Client: The target is the ribbon-helix-helix protein CopG domain-containing protein from Candidatus Methanomassiliicoccus intestinalis.

Target sequence: MYRVMLPAELVPKIDKIIHDEQYAGRNDFTVRLIRNYLDEKEERDKISKQYEMFEADKKRRLKESSLDNENEE

Starting minibinder: SKNLDDVLDSLSDGESMQVLAIAANGFAKRSREKGGNLSEDDLDALADELADKMIALFASRGDDVDKADVKDPALFMVRNLKKIAAQ

Predicted complex (target, then binder):
Amino acid sequence: MYRVMLPAELVPKIDKIIHDEQYAGRNDFTVRLIRNYLDEKEERDKISKQYEMFEADKKRRLKESSLDNENEE
Amino acid sequence: SKNLDDVLDSLSDGESMQVLAIAANGFAKRSREKGGNLSEDDLDALADELADKMIALFASRGDDVDKADVKDPALFMVRNLKKIAAQ
Repeated sequence: MYRVMLPAELVPKIDKIIHDEQYAGRNDFTVRLIRNYLDEKEERDKISKQYEMFEADKKRRLKESSLDNENEE
Repeated sequence: SKNLDDVLDSLSDGESMQVLAIAANGFAKRSREKGGNLSEDDLDALADELADKMIALFASRGDDVDKADVKDPALFMVRNLKKIAAQ
């Protein structure tokens, strides 16, 4: 079982954030810190997927135009 | 392996405190060793160590979570602790 006590130099700063941001306590702060990362990653992945779909569609349209030109024989 | 979201949803108050203590004490120790200026490389190495400790904690309750799923959240945590310490 690892140390449950927090380093004294961080406690007042962490507790101030907990109070100011209206977390339910230190355990809520901890879970929300990790969950905020997961939420941000999910949002970044969503945006990246939308961009990839946009670029793939653009590339497909350009390729279709080139194929139409090659069918002039 | 078990989803980190599901593990987070099921953490007891004591377990959540252990996670915070792992990250905060690891950060404080490394900060003291480096004179309070932790580079991104320092934070990455620290996050790797903290991820191992978090995996051990999750395993002690029967949860098998991939280290790769824990490492990046751990890095995010120590980056935030660096910002908090600088206030």

Consultant: Every structure and outcome here is a prediction, with no affinity measurement behind it.

Client: The first step mutates the binder with Ser16Asp and Leu20Phe. What happens?

Consultant: The modelled interaction gets much stronger, making this the running best. On binder helix 2, Phe20 keeps leucine's contacts with target Leu6, Phe29 and Thr30 and also reaches Ile14 and Leu33. Position 16 shifts from target Asn27 to Val31 and Ile34, while binder Asp5 switches its salt bridge from target Arg35 to Lys41. The larger ring probably fills a hydrophobic pocket better, though the mutations' effects are not separated.

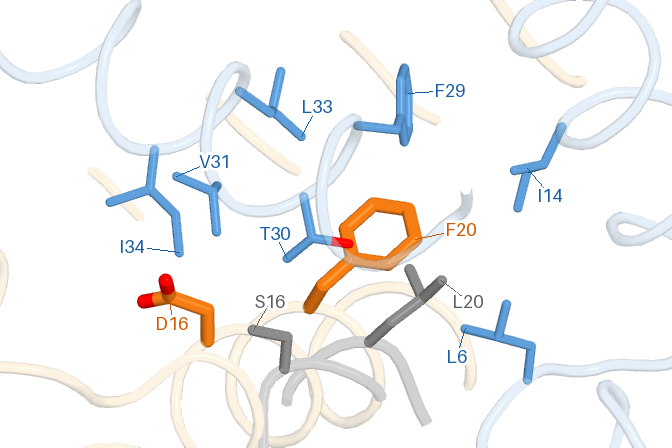
Leu20Phe and Ser16Asp near target Leu6, Ile14, Val31 and Leu33, with old side chains gray, new ones orange and target residues blue. Each close-up shows one of several predicted models, with close polar atoms joined by dashes; some don't hold up in repeat predictions, and the text doesn't count them.

Client: What about Ala21Val with Asn25Phe?

Consultant: That pair ranks far lower than the running best. Binder Ala21 only grazes target Met5 and Leu6, and binder Asn25 hydrogen-bonds to the Met5 backbone. The variant has no reliable pose, but phenylalanine cannot make that bond, and the added bulk may crowd the target's loop.

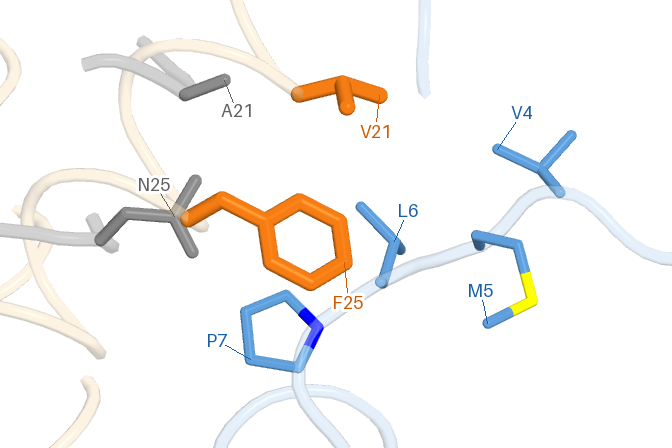
Asn25Phe and Ala21Val beside target Val4, Met5, Leu6 and Pro7.

Client: And Asp16Asn with Phe20Gln?

Consultant: It underperforms badly in silico, and its placement is uncertain. Binder position 16 loses its charge beside target Val31 and Ile34, while a polar amide replaces the ring at 20. Glutamine probably suits that hydrophobic pocket poorly, although either mutation could contribute.

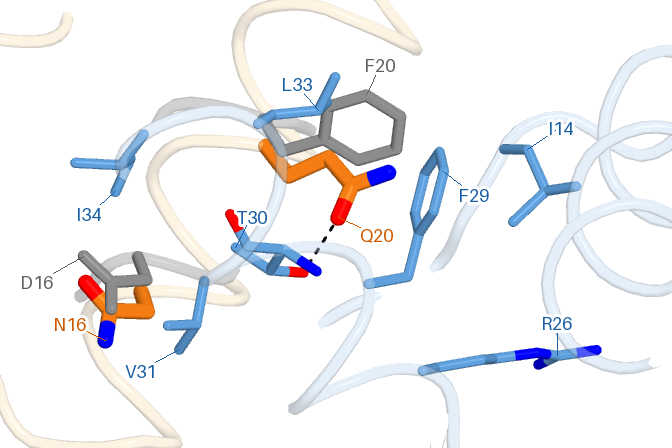
Phe20Gln and Asp16Asn with target Ile14, Phe29, Val31 and Ile34.

Client: How do Asp5Leu and Ile84Tyr fare?

Consultant: They are expected to reduce affinity sharply. On binder helix 1, Leu5 lies against target Arg35 and Leu38 but gives up the salt bridge to Lys41. On helix 4, Tyr84 keeps target Ile17 and trades Lys13 for Phe29. The lost charge pair or the bulkier ring could be responsible.

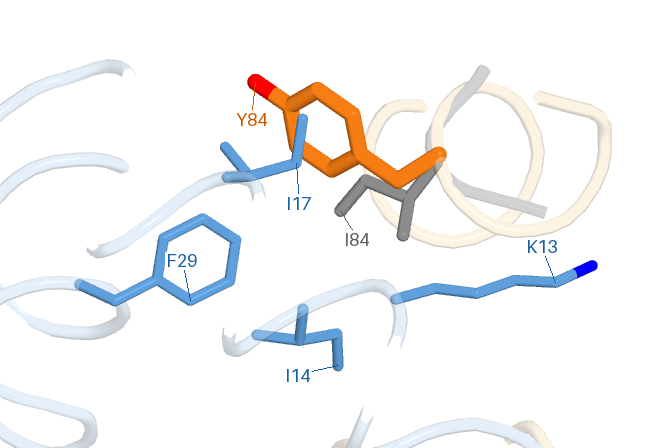
Ile84Tyr among target Lys13, Ile14, Ile17 and Phe29.

Client: What do Met17Phe and Leu81Ile do?

Consultant: The ranking hardly moves, so neither is kept. Binder Met17 rests on target Arg26, Asn27 and Thr30, whereas phenylalanine touches Leu6, perhaps an even exchange. Either side chain at binder position 81 just brushes target Leu10.

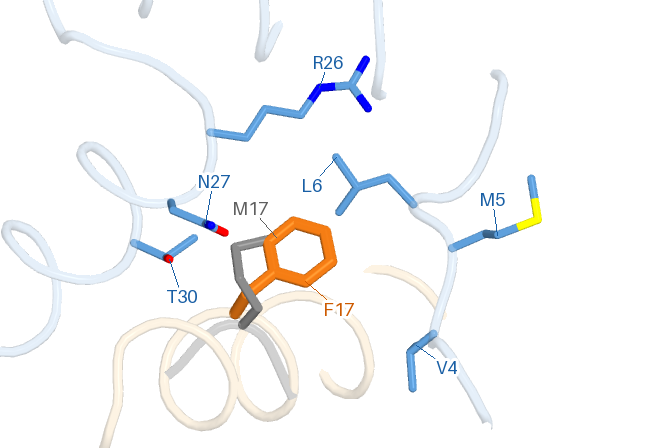
Met17Phe near target Leu6, Arg26, Asn27 and Thr30.

Client: Suppose the step is Asp72Ser with Ala85Leu.

Consultant: It is predicted to destabilize the complex greatly. On binder helix 4, Asp72 hydrogen-bonds to target Tyr37 and pairs with Arg44, while the backbone of binder Ala85 bonds to target Lys13. No dependable pose emerges, but serine lacks the charge for that salt bridge, and leucine may crowd the helix end.

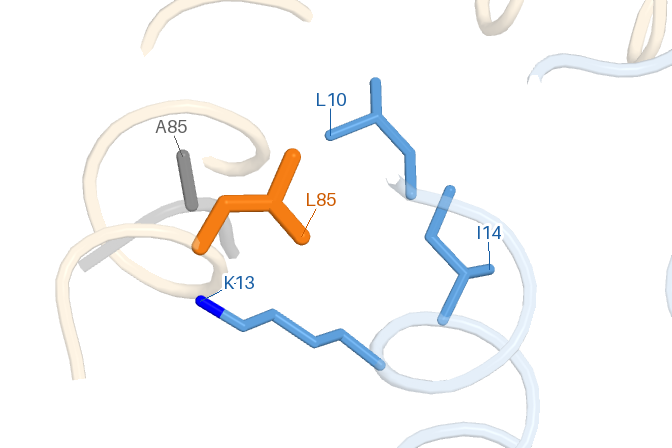
Ala85Leu beside target Leu10, Lys13 and Ile14.

Client: How about Leu8Met and Asp72Phe?

Consultant: The modelled interaction gets much weaker. Binder Met8 keeps target Tyr37 but loses Leu38. Binder Phe72 leans on target Lys41, without aspartate's bonds to Tyr37 and Arg44, which suggests that nonpolar contact is a poor substitute here.

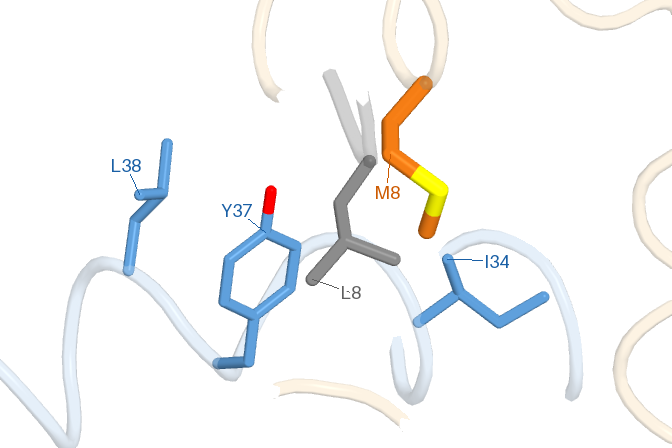
Leu8Met with target Ile34, Tyr37 and Leu38.

Client: And Ala24Ser with Ile84Lys?

Consultant: This variant ranks far lower, with no trustworthy placement. In the running best, binder Ala24 sits against target Pro7, and binder Ile84 against target Lys13 and Ile17. Both mutations add polarity at packing sites, and the new lysine might repel Lys13.

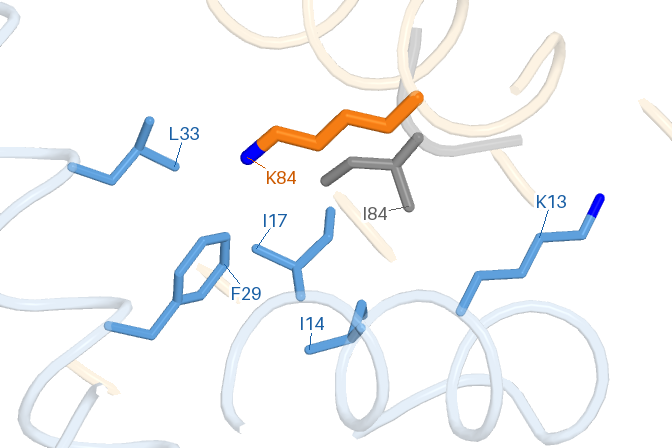
Ile84Lys, laid onto the earlier design's pose, near target Lys13, Ile17 and Phe29.

Client: What comes of Ala28Ser and Ala59Lys?

Consultant: Predicted affinity is essentially unchanged, and the running best stands. Binder Ala28 touches target Pro7 and Glu9; serine keeps Pro7 and hydrogen-bonds to Glu9, perhaps gaining little because water competes for that bond. Position 59, on binder helix 3, has no lasting target contact either way.

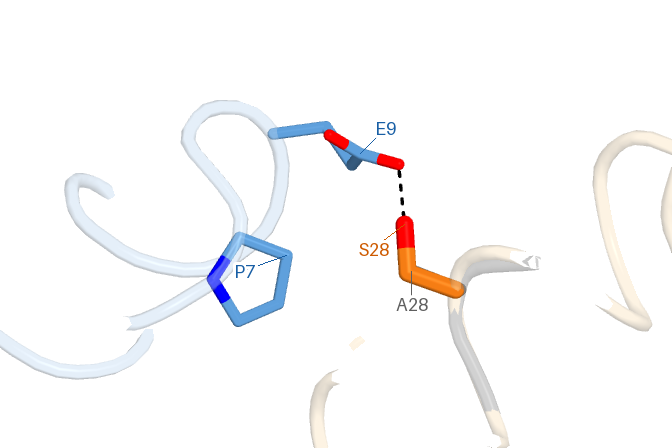
Ala28Ser beside target Pro7 and Glu9.

Client: What about Asp5Glu with Leu57Phe?

Consultant: The pair outperforms in silico and becomes the running best. Binder Glu5, like aspartate, touches target Leu38, pairs with Lys41 and lies near the like-charged Asp45. Position 57, on binder helix 3, makes no steady target contact before or after. Elsewhere, binder Asp13, Met17 and Phe76 gain contacts with target Asn27, Leu6 and Glu40, respectively. The binder may settle differently, but the mutated residues' own contacts do not explain the gain.

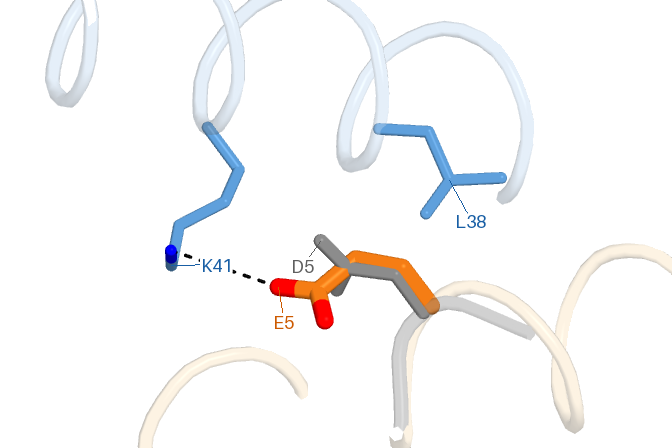
Asp5Glu with target Leu38 and Lys41.

Client: How does Asp13Gln with Asp72Leu compare?

Consultant: It is expected to reduce affinity substantially. Binder Gln13 adds a hydrogen bond to its existing neighbour, target Asn27. Binder Leu72 still touches target Tyr37 but loses both the hydrogen bond to it and the salt bridge to Arg44, which probably outweighs that addition.

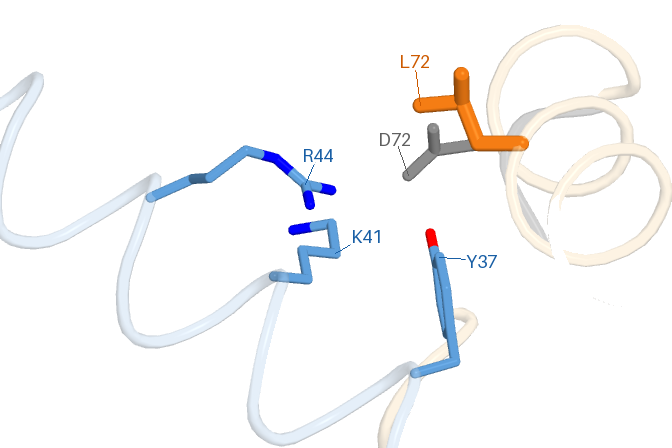
Asp72Leu near target Tyr37, Lys41 and Arg44.

Client: And Gln18Val with Gln87Arg?

Consultant: They rank level with the running best and are not carried forward. Binder Val18 meets target Tyr2 and Val4, where glutamine only skims Val4. At the binder's tail, Arg87 stays on target Ile17 and adds a salt bridge to Glu21. These contacts may be too peripheral to matter.

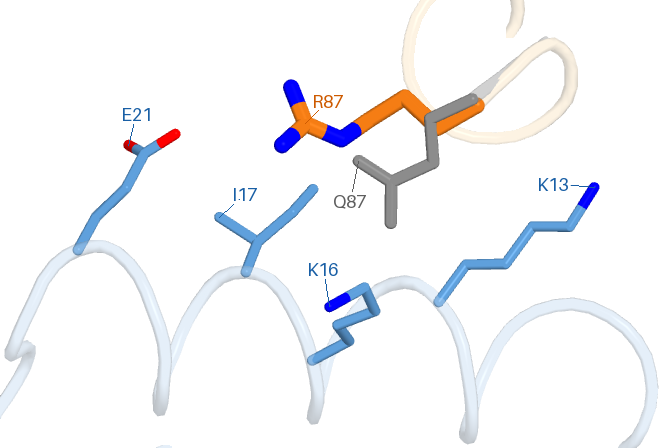
Gln87Arg among target Lys13, Lys16, Ile17 and Glu21.

Client: What happens with Leu8Lys and Ala28Gln?

Consultant: The complex is predicted to be strongly destabilized. Binder position 8 leaves target Tyr37 and Leu38 for Ile34, and binder Glu5 loses its salt bridge to target Lys41. Binder Gln28 retains alanine's contacts, so a charge at the hydrophobic position 8 seems the likelier cause.

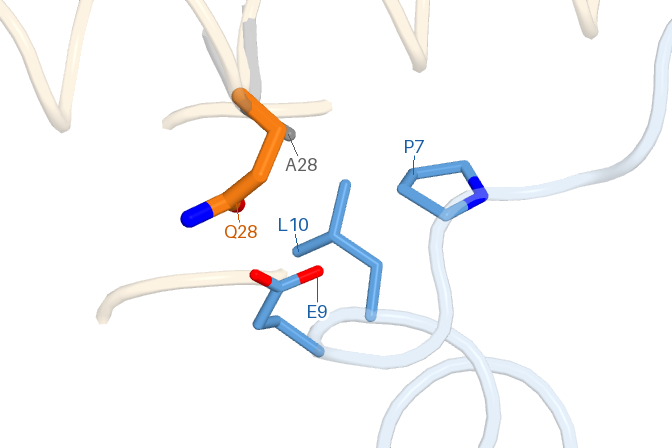
Ala28Gln beside target Pro7, Glu9 and Leu10.

Client: How do Asp72Val and Pro73Tyr perform?

Consultant: They underperform by a wide margin in silico. Binder Tyr73 touches target Tyr37, as proline does, but binder Val72 scarcely reaches target Tyr37 or Arg44. Losing aspartate's polar bonds is again a plausible cause, though replacing proline could also alter the helix.

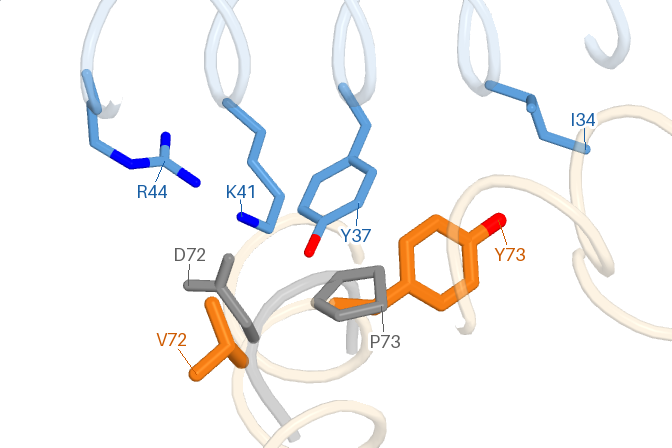
Asp72Val and Pro73Tyr with target Ile34, Tyr37, Lys41 and Arg44.

Client: What about Gln18Tyr with Phe20Val?

Consultant: The modelled interaction becomes far weaker. Binder Tyr18 gains packing against target Tyr2 and Val4. Binder Val20 touches target Thr30, Leu33 and Ile34 but loses Leu6, Ile14 and Phe29. Valine is hydrophobic, yet apparently too short to fill the pocket.

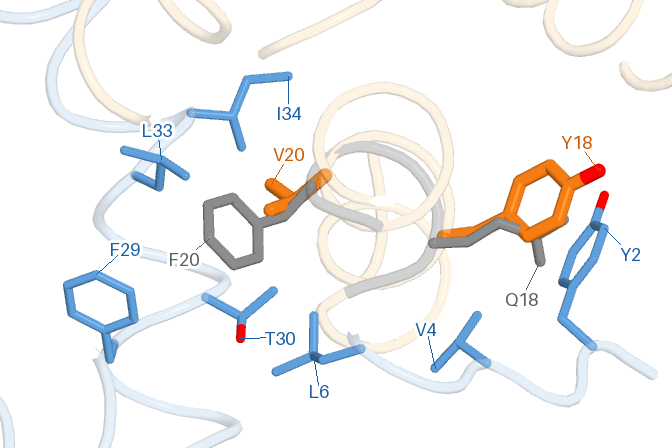
Phe20Val and Gln18Tyr near target Tyr2, Val4, Thr30 and Leu33.

Client: And Phe20Ala with Met77Val?

Consultant: That ranks far lower and cannot be placed with confidence. Alanine removes the binder's ring from the pocket, while valine shortens the helix 4 side chain that meets target Ile34. Both plausibly leave gaps in the hydrophobic interface.

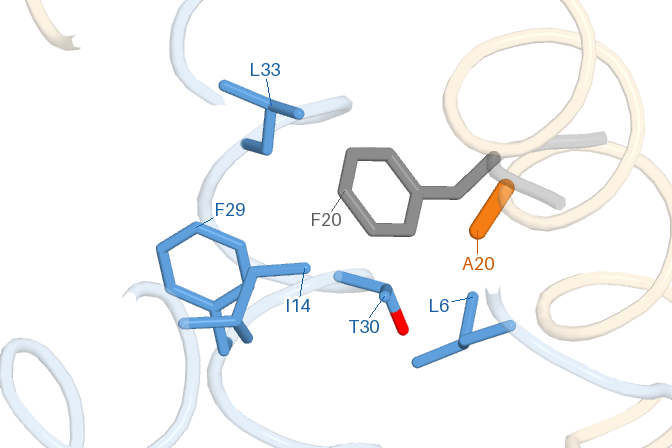
Phe20Ala, laid onto the earlier design's pose, among target Leu6, Ile14, Phe29 and Leu33.

Client: What if Glu5Asp and Phe20Leu restore those starting residues?

Consultant: A large drop in affinity is expected, and the pose is unresolved. Binder Asp5 can pair with target Lys41 in the earlier running best, so suspicion falls mainly on binder Leu20, which misses target Ile14 and Leu33 in the starting design. That remains an inference, since both change together.

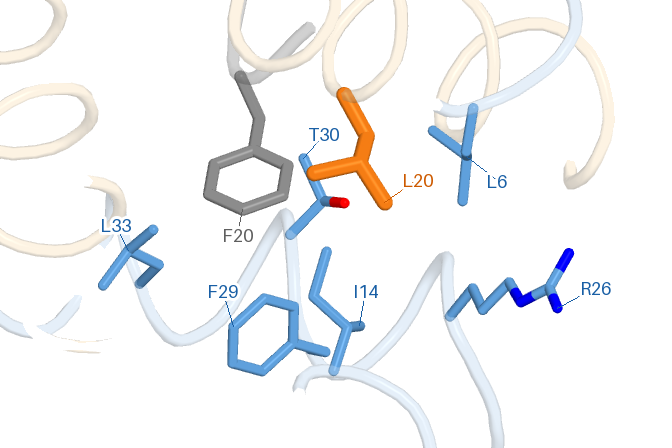
Phe20Leu with target Leu6, Ile14, Phe29 and Leu33.

Client: How about Gln18Ile and Phe57Thr?

Consultant: They perform about the same in silico, so the running best stays. Binder position 18 loses its faint contact with target Val4, and neither residue at 57 steadily touches the target. This suggests that a ring at 57 is not essential.

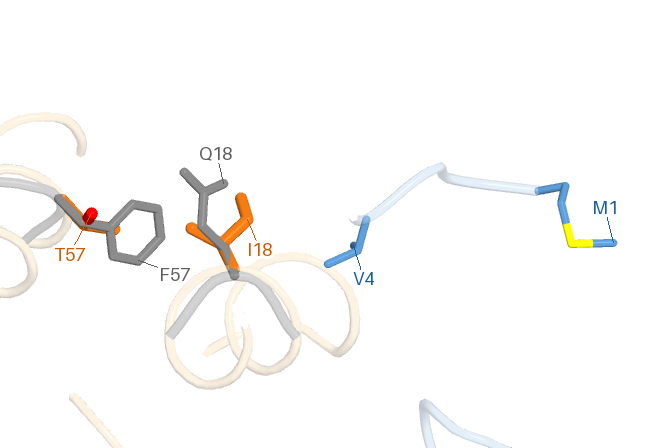
Gln18Ile and Phe57Thr with target Met1 and Val4.

Client: What do Glu5Ile and Phe27Leu do?

Consultant: They are predicted to destabilize the complex severely, leaving no credible pose. Isoleucine cannot replace the salt bridge from binder Glu5 to target Lys41. Binder Phe27 hardly contacts target Leu10, so it might instead support the binder's own fold, but the contacts cannot settle that.

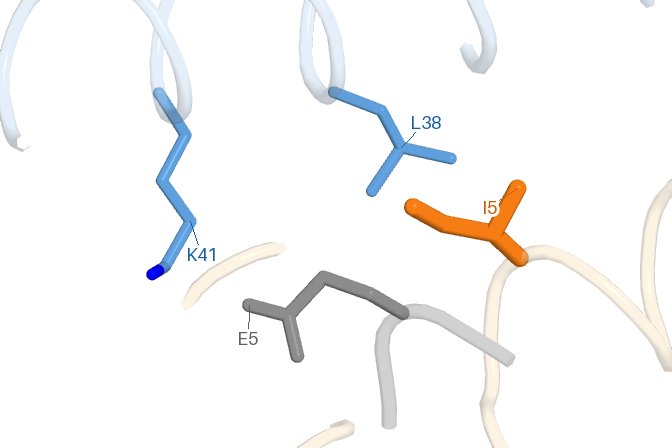
Glu5Ile beside target Leu38 and Lys41.

Client: Which design is best overall?

Consultant: The one carrying Asp5Glu, Ser16Asp, Leu20Phe and Leu57Phe. It ranks far higher than the start, and its interface is confidently predicted.

Its sequence: SKNLEDVLDSLSDGEDMQVFAIAANGFAKRSREKGGNLSEDDLDALADELADKMIAFFASRGDDVDKADVKDPALFMVRNLKKIAAQ

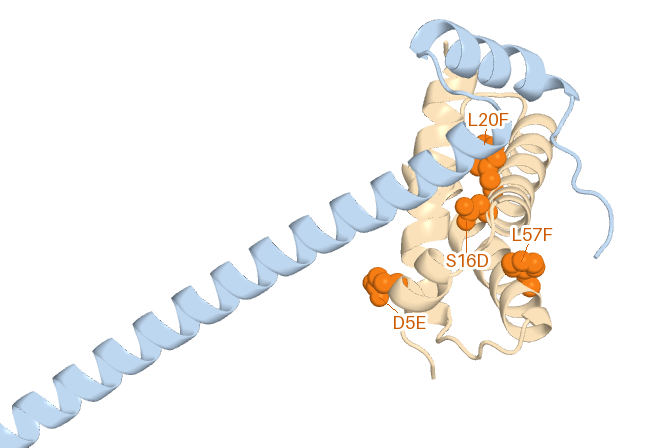
The whole final complex, with the target pale blue, the binder pale orange and side chains that differ from the start as orange spheres.

Client: So what does this target want from a binder?

Consultant: The predictions favor a hydrophobic centre flanked by charge pairs, although paired mutations make each position's role an inference. At binder position 20 they favor a large aromatic side chain, phenylalanine, against target Leu6, Ile14, Phe29, Thr30 and Leu33. They also favor aspartate at 72 for target Tyr37 and Arg44, and an acidic residue at 5 for target Lys41.

Around those, the best design keeps binder Leu8 on target Tyr37 and Leu38, binder Asp16 and Met77 on target Ile34, and binder Ile84 on target Lys13 and Ile17. Small residues at 21 and 24 and a hydrogen-bonding Asn25 on the binder face the target's loop. Binder positions 17, 18, 57, 59, 81 and 87 appear more tolerant.

The predictions argue against smaller or polar residues at 20, removing the negative charge at 5 or 72, lysine at 8 or 84, and extra bulk at 21 and 25. New contacts at the edges do not appear to make up for such losses.